Target, the probable endolytic peptidoglycan transglycosylase RlpA (the sequence may be one domain of it): MRLALGGSPVSSCDSGHLVSLEAVHPYEVSLARASWYGGRWNGRLTANGEIYDEMSLTAAHRTLPFGSVVRVTNLLSGKQVVVRINNRGPYIAGREIDLSRAAAEAIGLIRSGVGDVAIEVMKSCR
Starting binder, a minibinder of 64 residues: QFLEDFIAQIKDPEERRAEAEQMKEFFQHKLKDFEENQEEPSADTKEYMQELRDAIKKIDKLLA

This is the structural model for those sequences.
Amino acid sequence: MRLALGGSPVSSCDSGHLVSLEAVHPYEVSLARASWYGGRWNGRLTANGEIYDEMSLTAAHRTLPFGSVVRVTNLLSGKQVVVRINNRGPYIAGREIDLSRAAAEAIGLIRSGVGDVAIEVMKSCR
Amino acid sequence: QFLEDFIAQIKDPEERRAEAEQMKEFFQHKLKDFEENQEEPSADTKEYMQELRDAIKKIDKLLA
């Protein structure tokens, strides 16, 4: 959630356009611990300069390039959601991804607050 | 730890303070959202909420 410190992200997927989503090999799945952030942050800037909207399918990640598209699977429910990385964090050890409220709701994470997920990078783009 | 390392990398003292205050506010909002939506908190969720409280305390200490 840090604004504009450091240089712009560089992505090997970025030829100036969004690339089409392509199948990701299953062995490229990473395990992560997810949480979510909600509407109290609506209207605030994310780290990539967008306005946070809890109804958009977005997420925060410390290192994935902005614009990366990932599929997040809640390992308990089996539900999946596709999100775009537009923010940084979480900055708490052992926590790897914060979902927008809409994304968390889609995979049944709201009431639990946290959960174990699988993350599949569809394309690592800006 | 990520939090402290992230804040420490900001060289401008005013920018560093502003970022730390924004992070504190973010954690406070997150705690509020979790408290309002908790129906069946697991041990993991309780631990995470405590981690958020601890992070707020760390930020307060850095800002003191």

All structures and all binding outcomes described here are computed predictions; none has been measured. The binder is a bundle of three helices. The target surface it covers mixes two characters. One is greasy and aromatic: W36, Y37 and W41 on one side, Y91 and I92 on another, with V114 nearby. The other is strongly positive: R33, R40, R44, R95 and R111, relieved by an acid, D98. In the starting model, binder phenylalanines on helices 1 and 2 cover the aromatic patches, while binder acids on helices 2 and 3 pair with the arginines. Each variant below is compared with the working design, the best one so far.

Q: Three mutations bring in arginine together: Q9R on helix 1, E19R on helix 2 and E51R on helix 3. What happens to predicted binding?

A: The combination is predicted to be severely damaging, and the working design stays as it is. Q9 and E19 have no steady contact with the target, but E51 packs on target I92 and forms a salt bridge with target R95. The variant's model settles on no reliable pose, so its new contacts can't be read. A likely factor is charge: R51 would put a positive side chain where an acid had been pairing with an arginine.

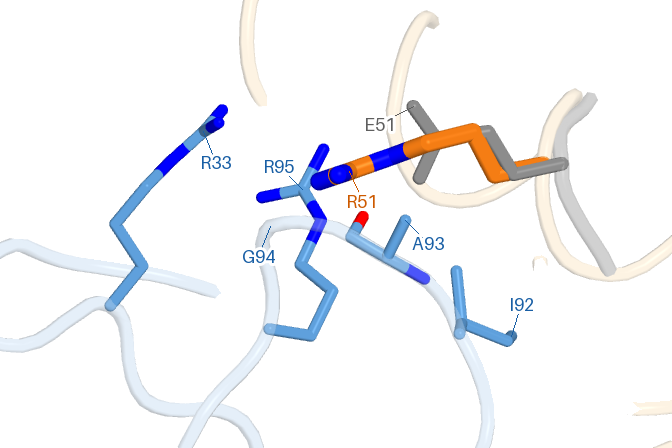
Close-up of E51R laid onto the earlier design's pose, with the old side chain gray, the new one orange and target residues R33, I92, A93, G94 and R95 blue. These views use one predicted model apiece and draw its polar contacts as dashes; some don't hold up in repeat predictions, and the text doesn't count them.

Q: F34 lies on helix 2 and E39 in the loop after it. What do F34I and E39K do together?

A: Computed binding goes down sharply, so neither mutation is kept. F34 packs on target W36 and G113, whereas E39 makes only slight contact with target R111. No dependable pose emerges for the variant. Isoleucine lacks the aromatic ring that F34 offers W36, and lysine brings a positive charge towards an arginine; either could contribute, and the pair doesn't separate them.

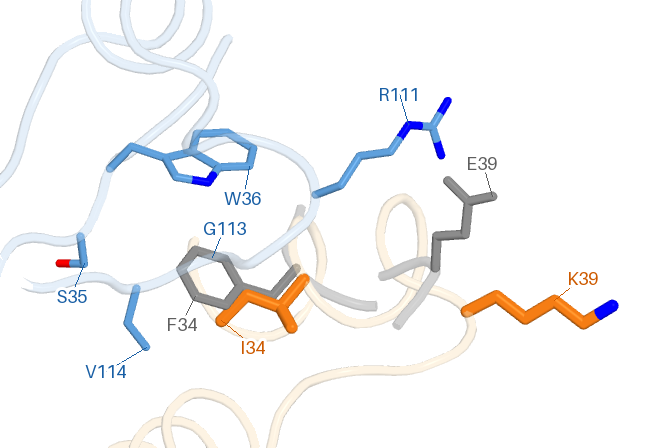
Close-up of F34I and E39K laid onto the earlier design's pose, with target residues S35, W36, R111, G113 and V114.

Q: Now both mutations are on helix 2, and both replace an acid with leucine: E19L and D33L. Can the interface spare them?

A: Not according to the model, which gives a large predicted loss; the working design is unchanged. E19 touches nothing steadily. D33 is busy: it packs on target W36 and R40, hydrogen-bonds to the backbone of target G38 and forms a salt bridge with target R40. The variant has no trustworthy pose, but leucine can supply neither the charge nor the hydrogen bond, which probably matters here.

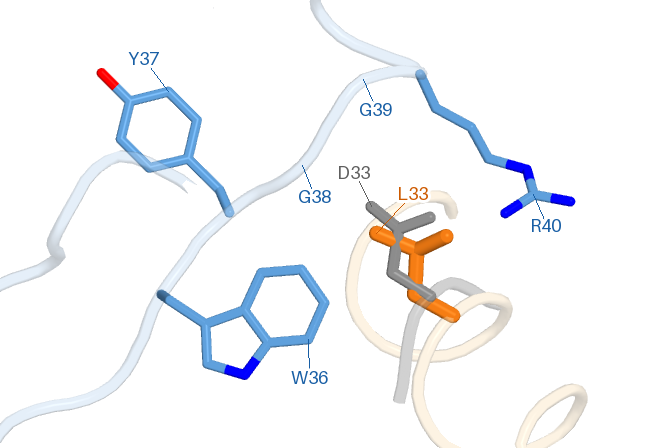
Close-up of D33L laid onto the earlier design's pose, with target residues W36, Y37, G38, G39 and R40.

Q: K30 and F34 are one helical turn apart on helix 2. How does the variant with K30Q and F34M fare?

A: It is predicted to diminish binding greatly, and it is dropped. K30 hydrogen-bonds to target S35 and forms a salt bridge with target D98, the acid in this arginine-rich site; F34 covers W36 and G113. The model finds no convincing pose for the variant. Glutamine is polar but uncharged, so it can't keep the salt bridge, and methionine has no ring. The two effects remain entangled.

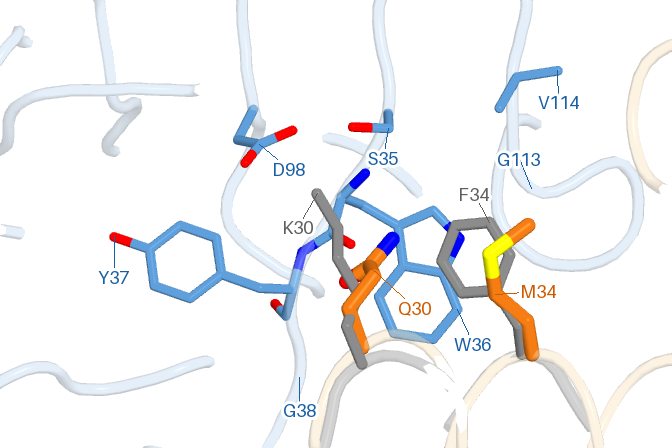
Close-up of K30Q and F34M laid onto the earlier design's pose, with target residues S35, W36, Y37, G38, D98, G113 and V114.

Q: What if K30 becomes aromatic instead, as K30Y, alongside E19L on the same helix?

A: The modelled interaction gets weaker, by a clear margin though not as drastically as in the variants above. Nothing is carried forward. The lysine's links to target S35 and D98 are at stake, while E19 has no steady contact to lose. The new pose is again unreliable. Tyrosine can hydrogen-bond but carries no positive charge to offer D98, a plausible reason for the loss.

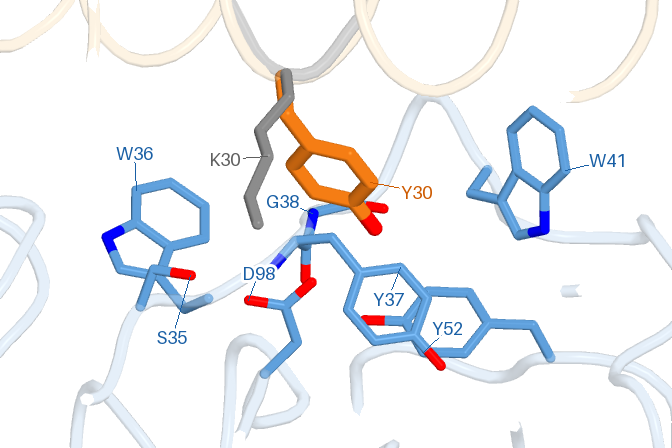
Close-up of K30Y laid onto the earlier design's pose, with target residues S35, W36, Y37, G38, W41, Y52 and D98.

Q: Three phenylalanines change at once: F6W on helix 1, and F26L and F34G on helix 2. Is the aromatic cover still good enough?

A: A large predicted loss says no, and the working design stands. F6 packs on target Y91, F26 on Y37 and W41, and F34 on W36 and G113. The variant yields no pose worth trusting. Glycine removes the whole side chain at position 34, which may well cost the cover over W36, but three simultaneous mutations can't be ranked.

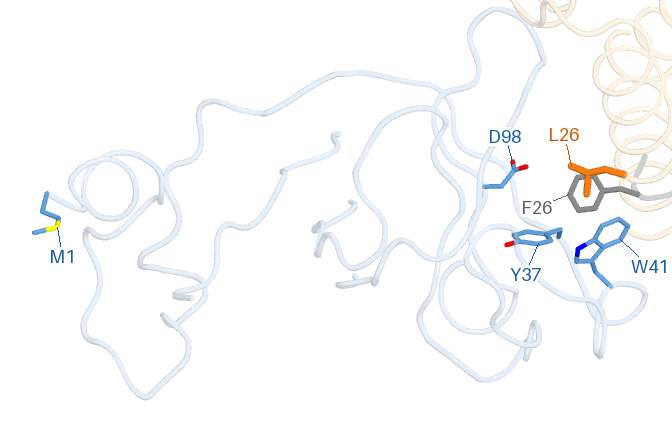
Close-up of F26L, with target residues M1, Y37, W41 and D98.

Q: F2 sits near the start of helix 1. Does a larger ring there, F2W, help when combined with E19Y on helix 2?

A: Predicted binding falls steeply, and both mutations are discarded. F2 packs on target R62, Y91 and A93; E19 again has no steady partner. With no confident placement of the variant, the contacts can't show why. The extra bulk of tryptophan may not fit, though E19Y could also be involved.

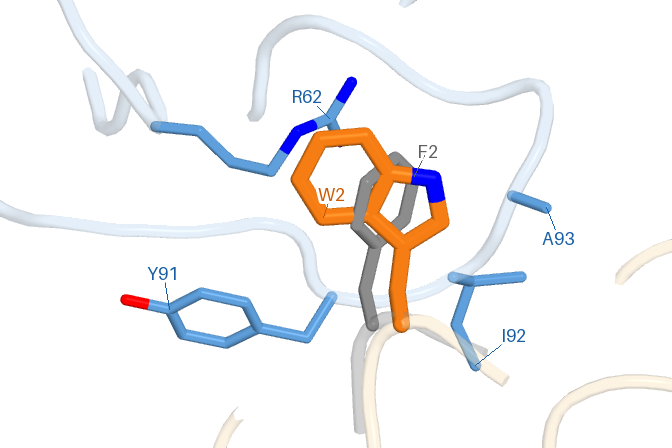
Close-up of F2W, with target residues R62, Y91, I92 and A93.

Q: F6H on helix 1 and E51Q on helix 3 each put a polar, uncharged or weakly charged side chain in place of the old one. What do they do as a pair?

A: They are predicted to boost binding by a large margin, and both enter the working design. H6 still packs on target Y91 and adds a hydrogen bond to it. Q51 still packs on I92; it gives up E51's salt bridge with R95 but hydrogen-bonds both to R95 and to the backbone of A93. The binder's Y48 also gains packing on I92. The added polar contacts, made without losing the packing, may explain the gain, whose split between the two mutations is unknown.

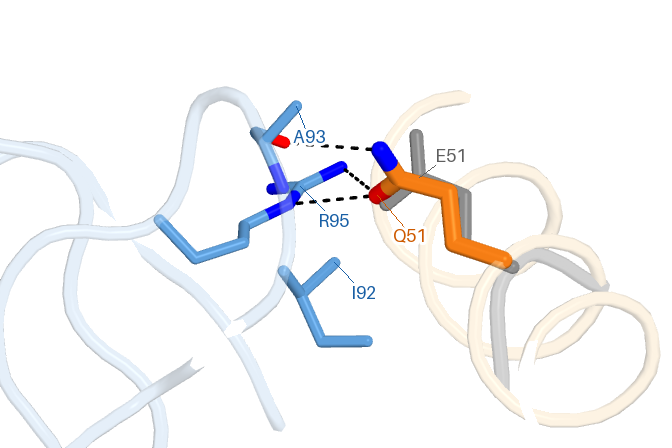
Close-up of E51Q, with target residues I92, A93 and R95.

Q: From this new working design, F34I is tried with A55W, a much larger side chain on helix 3. Does the combination hold?

A: The model judges it strongly damaging, so the working design is kept. F34 packs on target W36 and G113, while A55 only grazes I92. No pose can be relied on. Losing the ring at 34 is one candidate cause; the bulk of tryptophan at 55 is another.

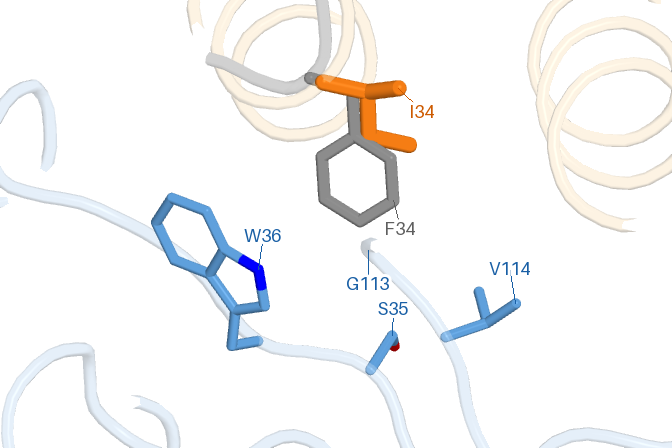
Close-up of F34I, with target residues S35, W36, G113 and V114.

Q: Three helix 2 positions change: A18V, F26Y and K32L. Where does predicted binding land?

A: About where it was. The set is predicted to be tolerated but brings no gain, so it isn't adopted. Y26 keeps the packing on target Y37 and W41 and adds a hydrogen bond to D98; L32 packs on R40 just as K32 did; position 18 touches nothing steadily either way. Elsewhere, K30 gains a hydrogen bond to the backbone of W36 and E47 a salt bridge with R95, but Q22 loses W41, F34 loses W36 and Y48 loses its hydrogen bond to S35. Gains and losses seem roughly to offset each other.

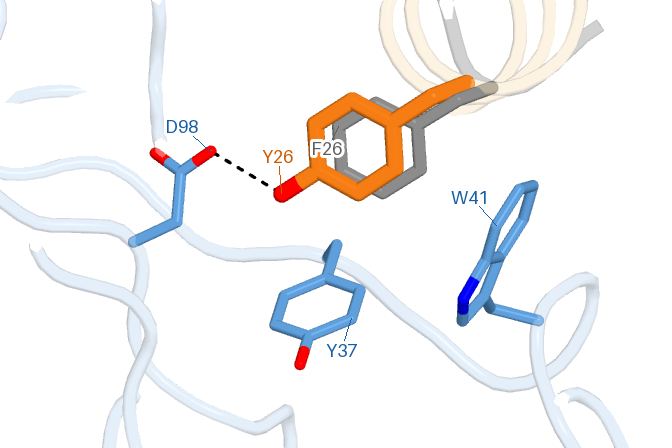
Close-up of F26Y, with target residues Y37, W41 and D98.

Q: What follows from E25D and F34N on helix 2 with E39L in the loop?

A: Computed binding drops heavily, and the variant is rejected. E25 packs on target W41 and pairs with R44; D25 pairs with R40 instead. N34 merely brushes S112 and G113, without F34's packing on W36. L39 loses E39's salt bridge with R111. The binder's H29, K32 and D33 also lose packing, and D44 ends up near target D116, a like charge. A small polar side chain at 34 is a poor substitute for a ring against tryptophan, probably one of several causes.

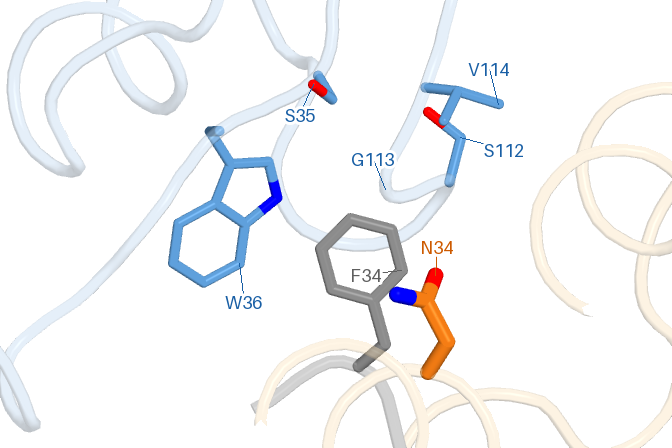
Close-up of F34N, with target residues S35, W36, S112, G113 and V114.

Q: F2M and I10L on helix 1's side of the binder join F26I on helix 2. Do these nonpolar swaps pass?

A: No: the predicted loss is large, and the working design remains. M2 keeps target R62 and Y91 but loses A93; I26 keeps W41 but loses Y37; position 10 has no steady contact before or after. Less aromatic surface may play a part, yet these modest contact changes don't fully explain so large a drop.

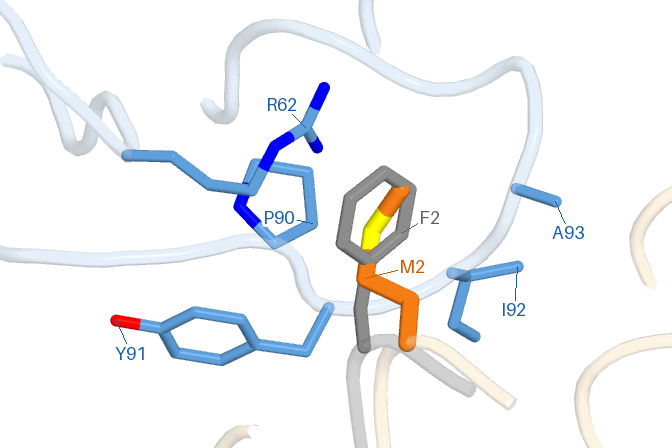
Close-up of F2M, with target residues R62, P90, Y91, I92 and A93.

Q: Could a polar side chain stand in for the acid at position 33? The variant carries D33Q with E19M, both on helix 2.

A: It is predicted to be badly damaging, and D33 stays. In the working design D33 packs on target W36, hydrogen-bonds to the backbone of G38 and forms a salt bridge with R40. The variant gives no firm pose. Glutamine could in principle hydrogen-bond, but it has no negative charge for R40, which fits the loss, with E19M as a possible contributor.

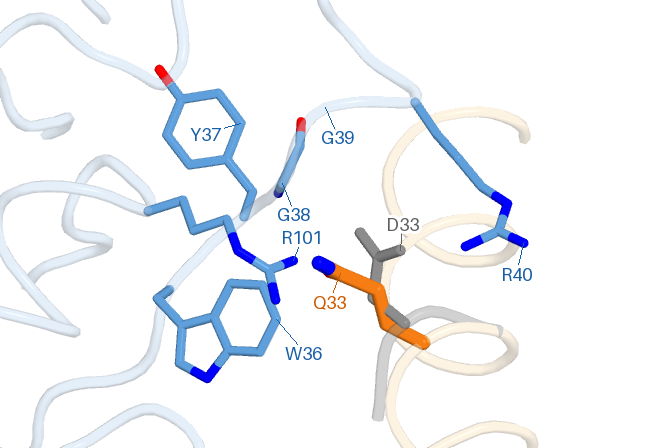
Close-up of D33Q laid onto the earlier design's pose, with target residues W36, Y37, G38, G39, R40 and R101.

Q: Q22H and F26H place two histidines on helix 2, and Q38T alters the following loop. What is the effect?

A: The modelled interaction gets much weaker, and all three are left out. Q22 packs on target W41, F26 on Y37 and W41, and Q38 lightly touches R111, S112 and G113. The pose is too uncertain to read. Histidine is smaller and more polar than phenylalanine, so it may cover the two aromatics less well, but the mutations aren't separated.

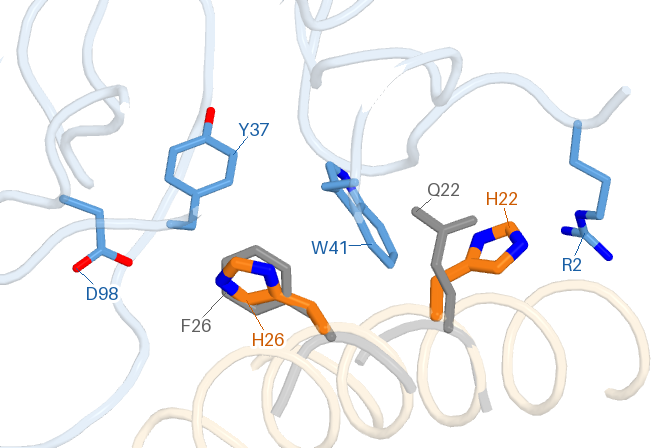
Close-up of F26H and Q22H laid onto the earlier design's pose, with target residues R2, Y37, W41 and D98.

Q: F2P and L3Y rebuild the start of helix 1, while K32L is placed on helix 2. Does the set improve matters?

A: Yes, it is predicted to be advantageous by a clear margin, and all three mutations join the working design. P2 gives up target R62 but packs on Y91, I92 and A93. L3 scarcely met Y91; Y3 packs on Y91 and I92, and its backbone hydrogen-bonds with the backbone of Y91. L32 packs on R40, as K32 did. The broader nonpolar and aromatic contact at the start of helix 1 is the likeliest source of the gain, though no variant isolates it.

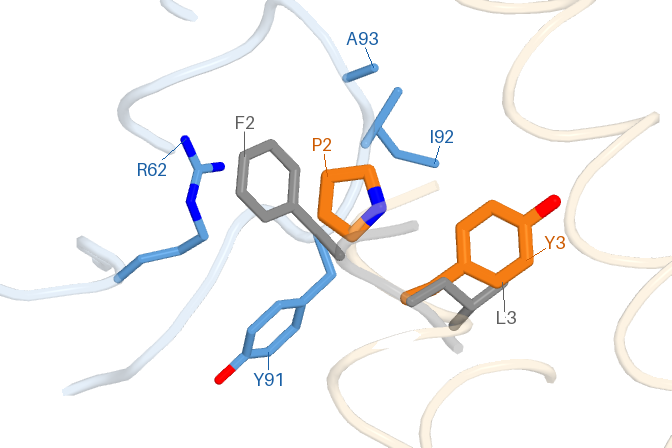
Close-up of F2P and L3Y, with target residues R62, Y91, I92 and A93.

Q: Next come F26R and F34L, both on helix 2. Can the working design absorb them?

A: A steep predicted loss follows, and neither is accepted. F26 covers target Y37 and W41; F34 covers W36 and G113. No solid pose is found. Arginine swaps a greasy ring for a charged chain in a site already rich in arginines, and leucine removes the ring at 34. Both are reasonable suspects.

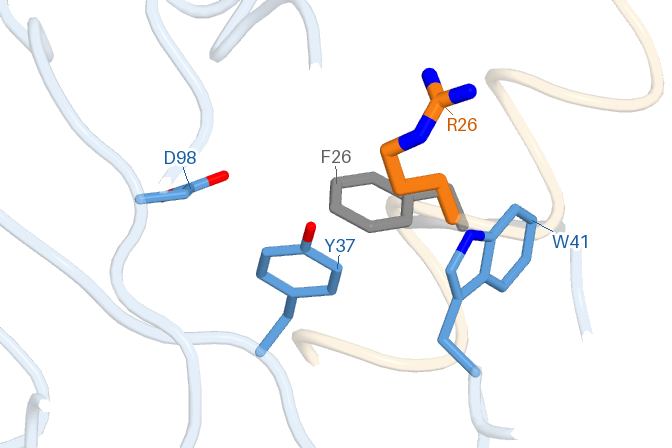
Close-up of F26R laid onto the earlier design's pose, with target residues Y37, W41 and D98.

Q: And F26L, this time with K61E on helix 3?

A: Predicted binding is essentially unchanged, so the working design is retained. L26 still packs on target Y37 and W41, and K30 gains a hydrogen bond to the backbone of W36. Position 61 has no steady contact in either version. A bulky nonpolar side chain seems to be enough at 26 when both contacts survive.

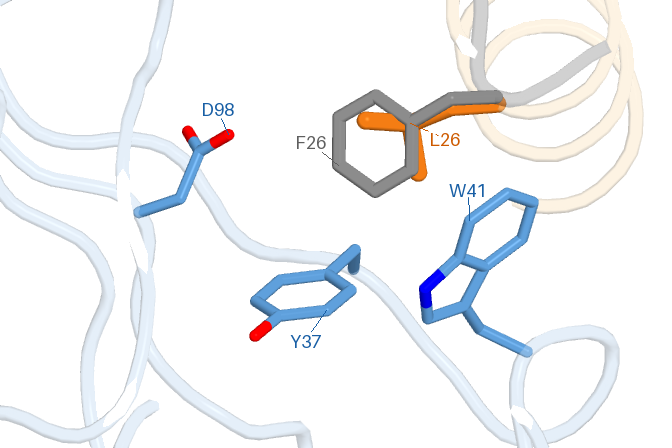
Close-up of F26L, with target residues Y37, W41 and D98.

The working design is now the overall best, predicted to bind far better than the start. It carries F2P, L3Y, F6H, K32L and E51Q: QPYEDHIAQIKDPEERRAEAEQMKEFFQHKLLDFEENQEEPSADTKEYMQQLRDAIKKIDKLLA

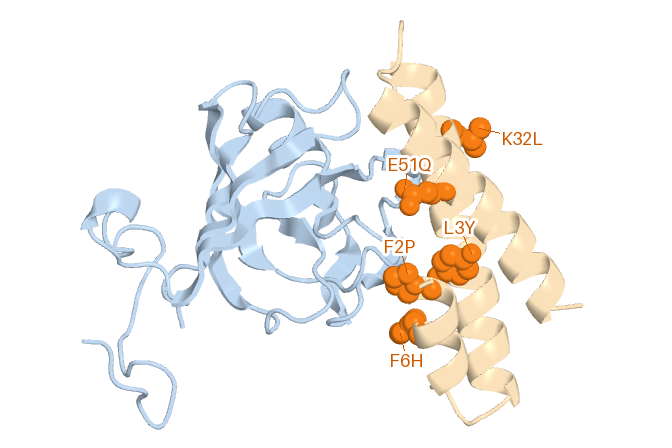
The whole final complex, with the target pale blue, the binder pale orange and the side chains that differ from the start shown as orange spheres.

Q: What does this target want from a binder, as far as these predictions go?

A: They favor keeping phenylalanine at 34, against target W36 and G113. Isoleucine, methionine, glycine, asparagine and leucine all appear there in heavily losing variants, though always with other mutations. Position 26 needs cover for Y37 and W41: leucine and tyrosine are tolerated in the sets tried, while isoleucine, histidine and arginine occur only in losing ones.

Charge should answer charge. An acid at 33 suits R40 and the backbone of G38; both leucine and glutamine there coincide with large losses, although E19 changes each time too. Lysine at 30 suits S35 and D98, and neither glutamine nor tyrosine replaces it successfully in the combinations tried. The acids at 25, 36, 39 and 44 also pair with target arginines, so added positive charge facing those arginines is best avoided.

At 51, glutamine, reaching R95 and the backbone of A93, is part of a strong predicted gain, while arginine is part of a strong loss. Along helix 1, proline at 2, tyrosine at 3 and histidine at 6 work together over Y91 and its neighbors; tryptophan or methionine at 2 appears only in losing sets. Position 32 accepts leucine. The general lesson is to keep the aromatic cover and the charge pairs, and to add polar contacts where packing can be kept as well.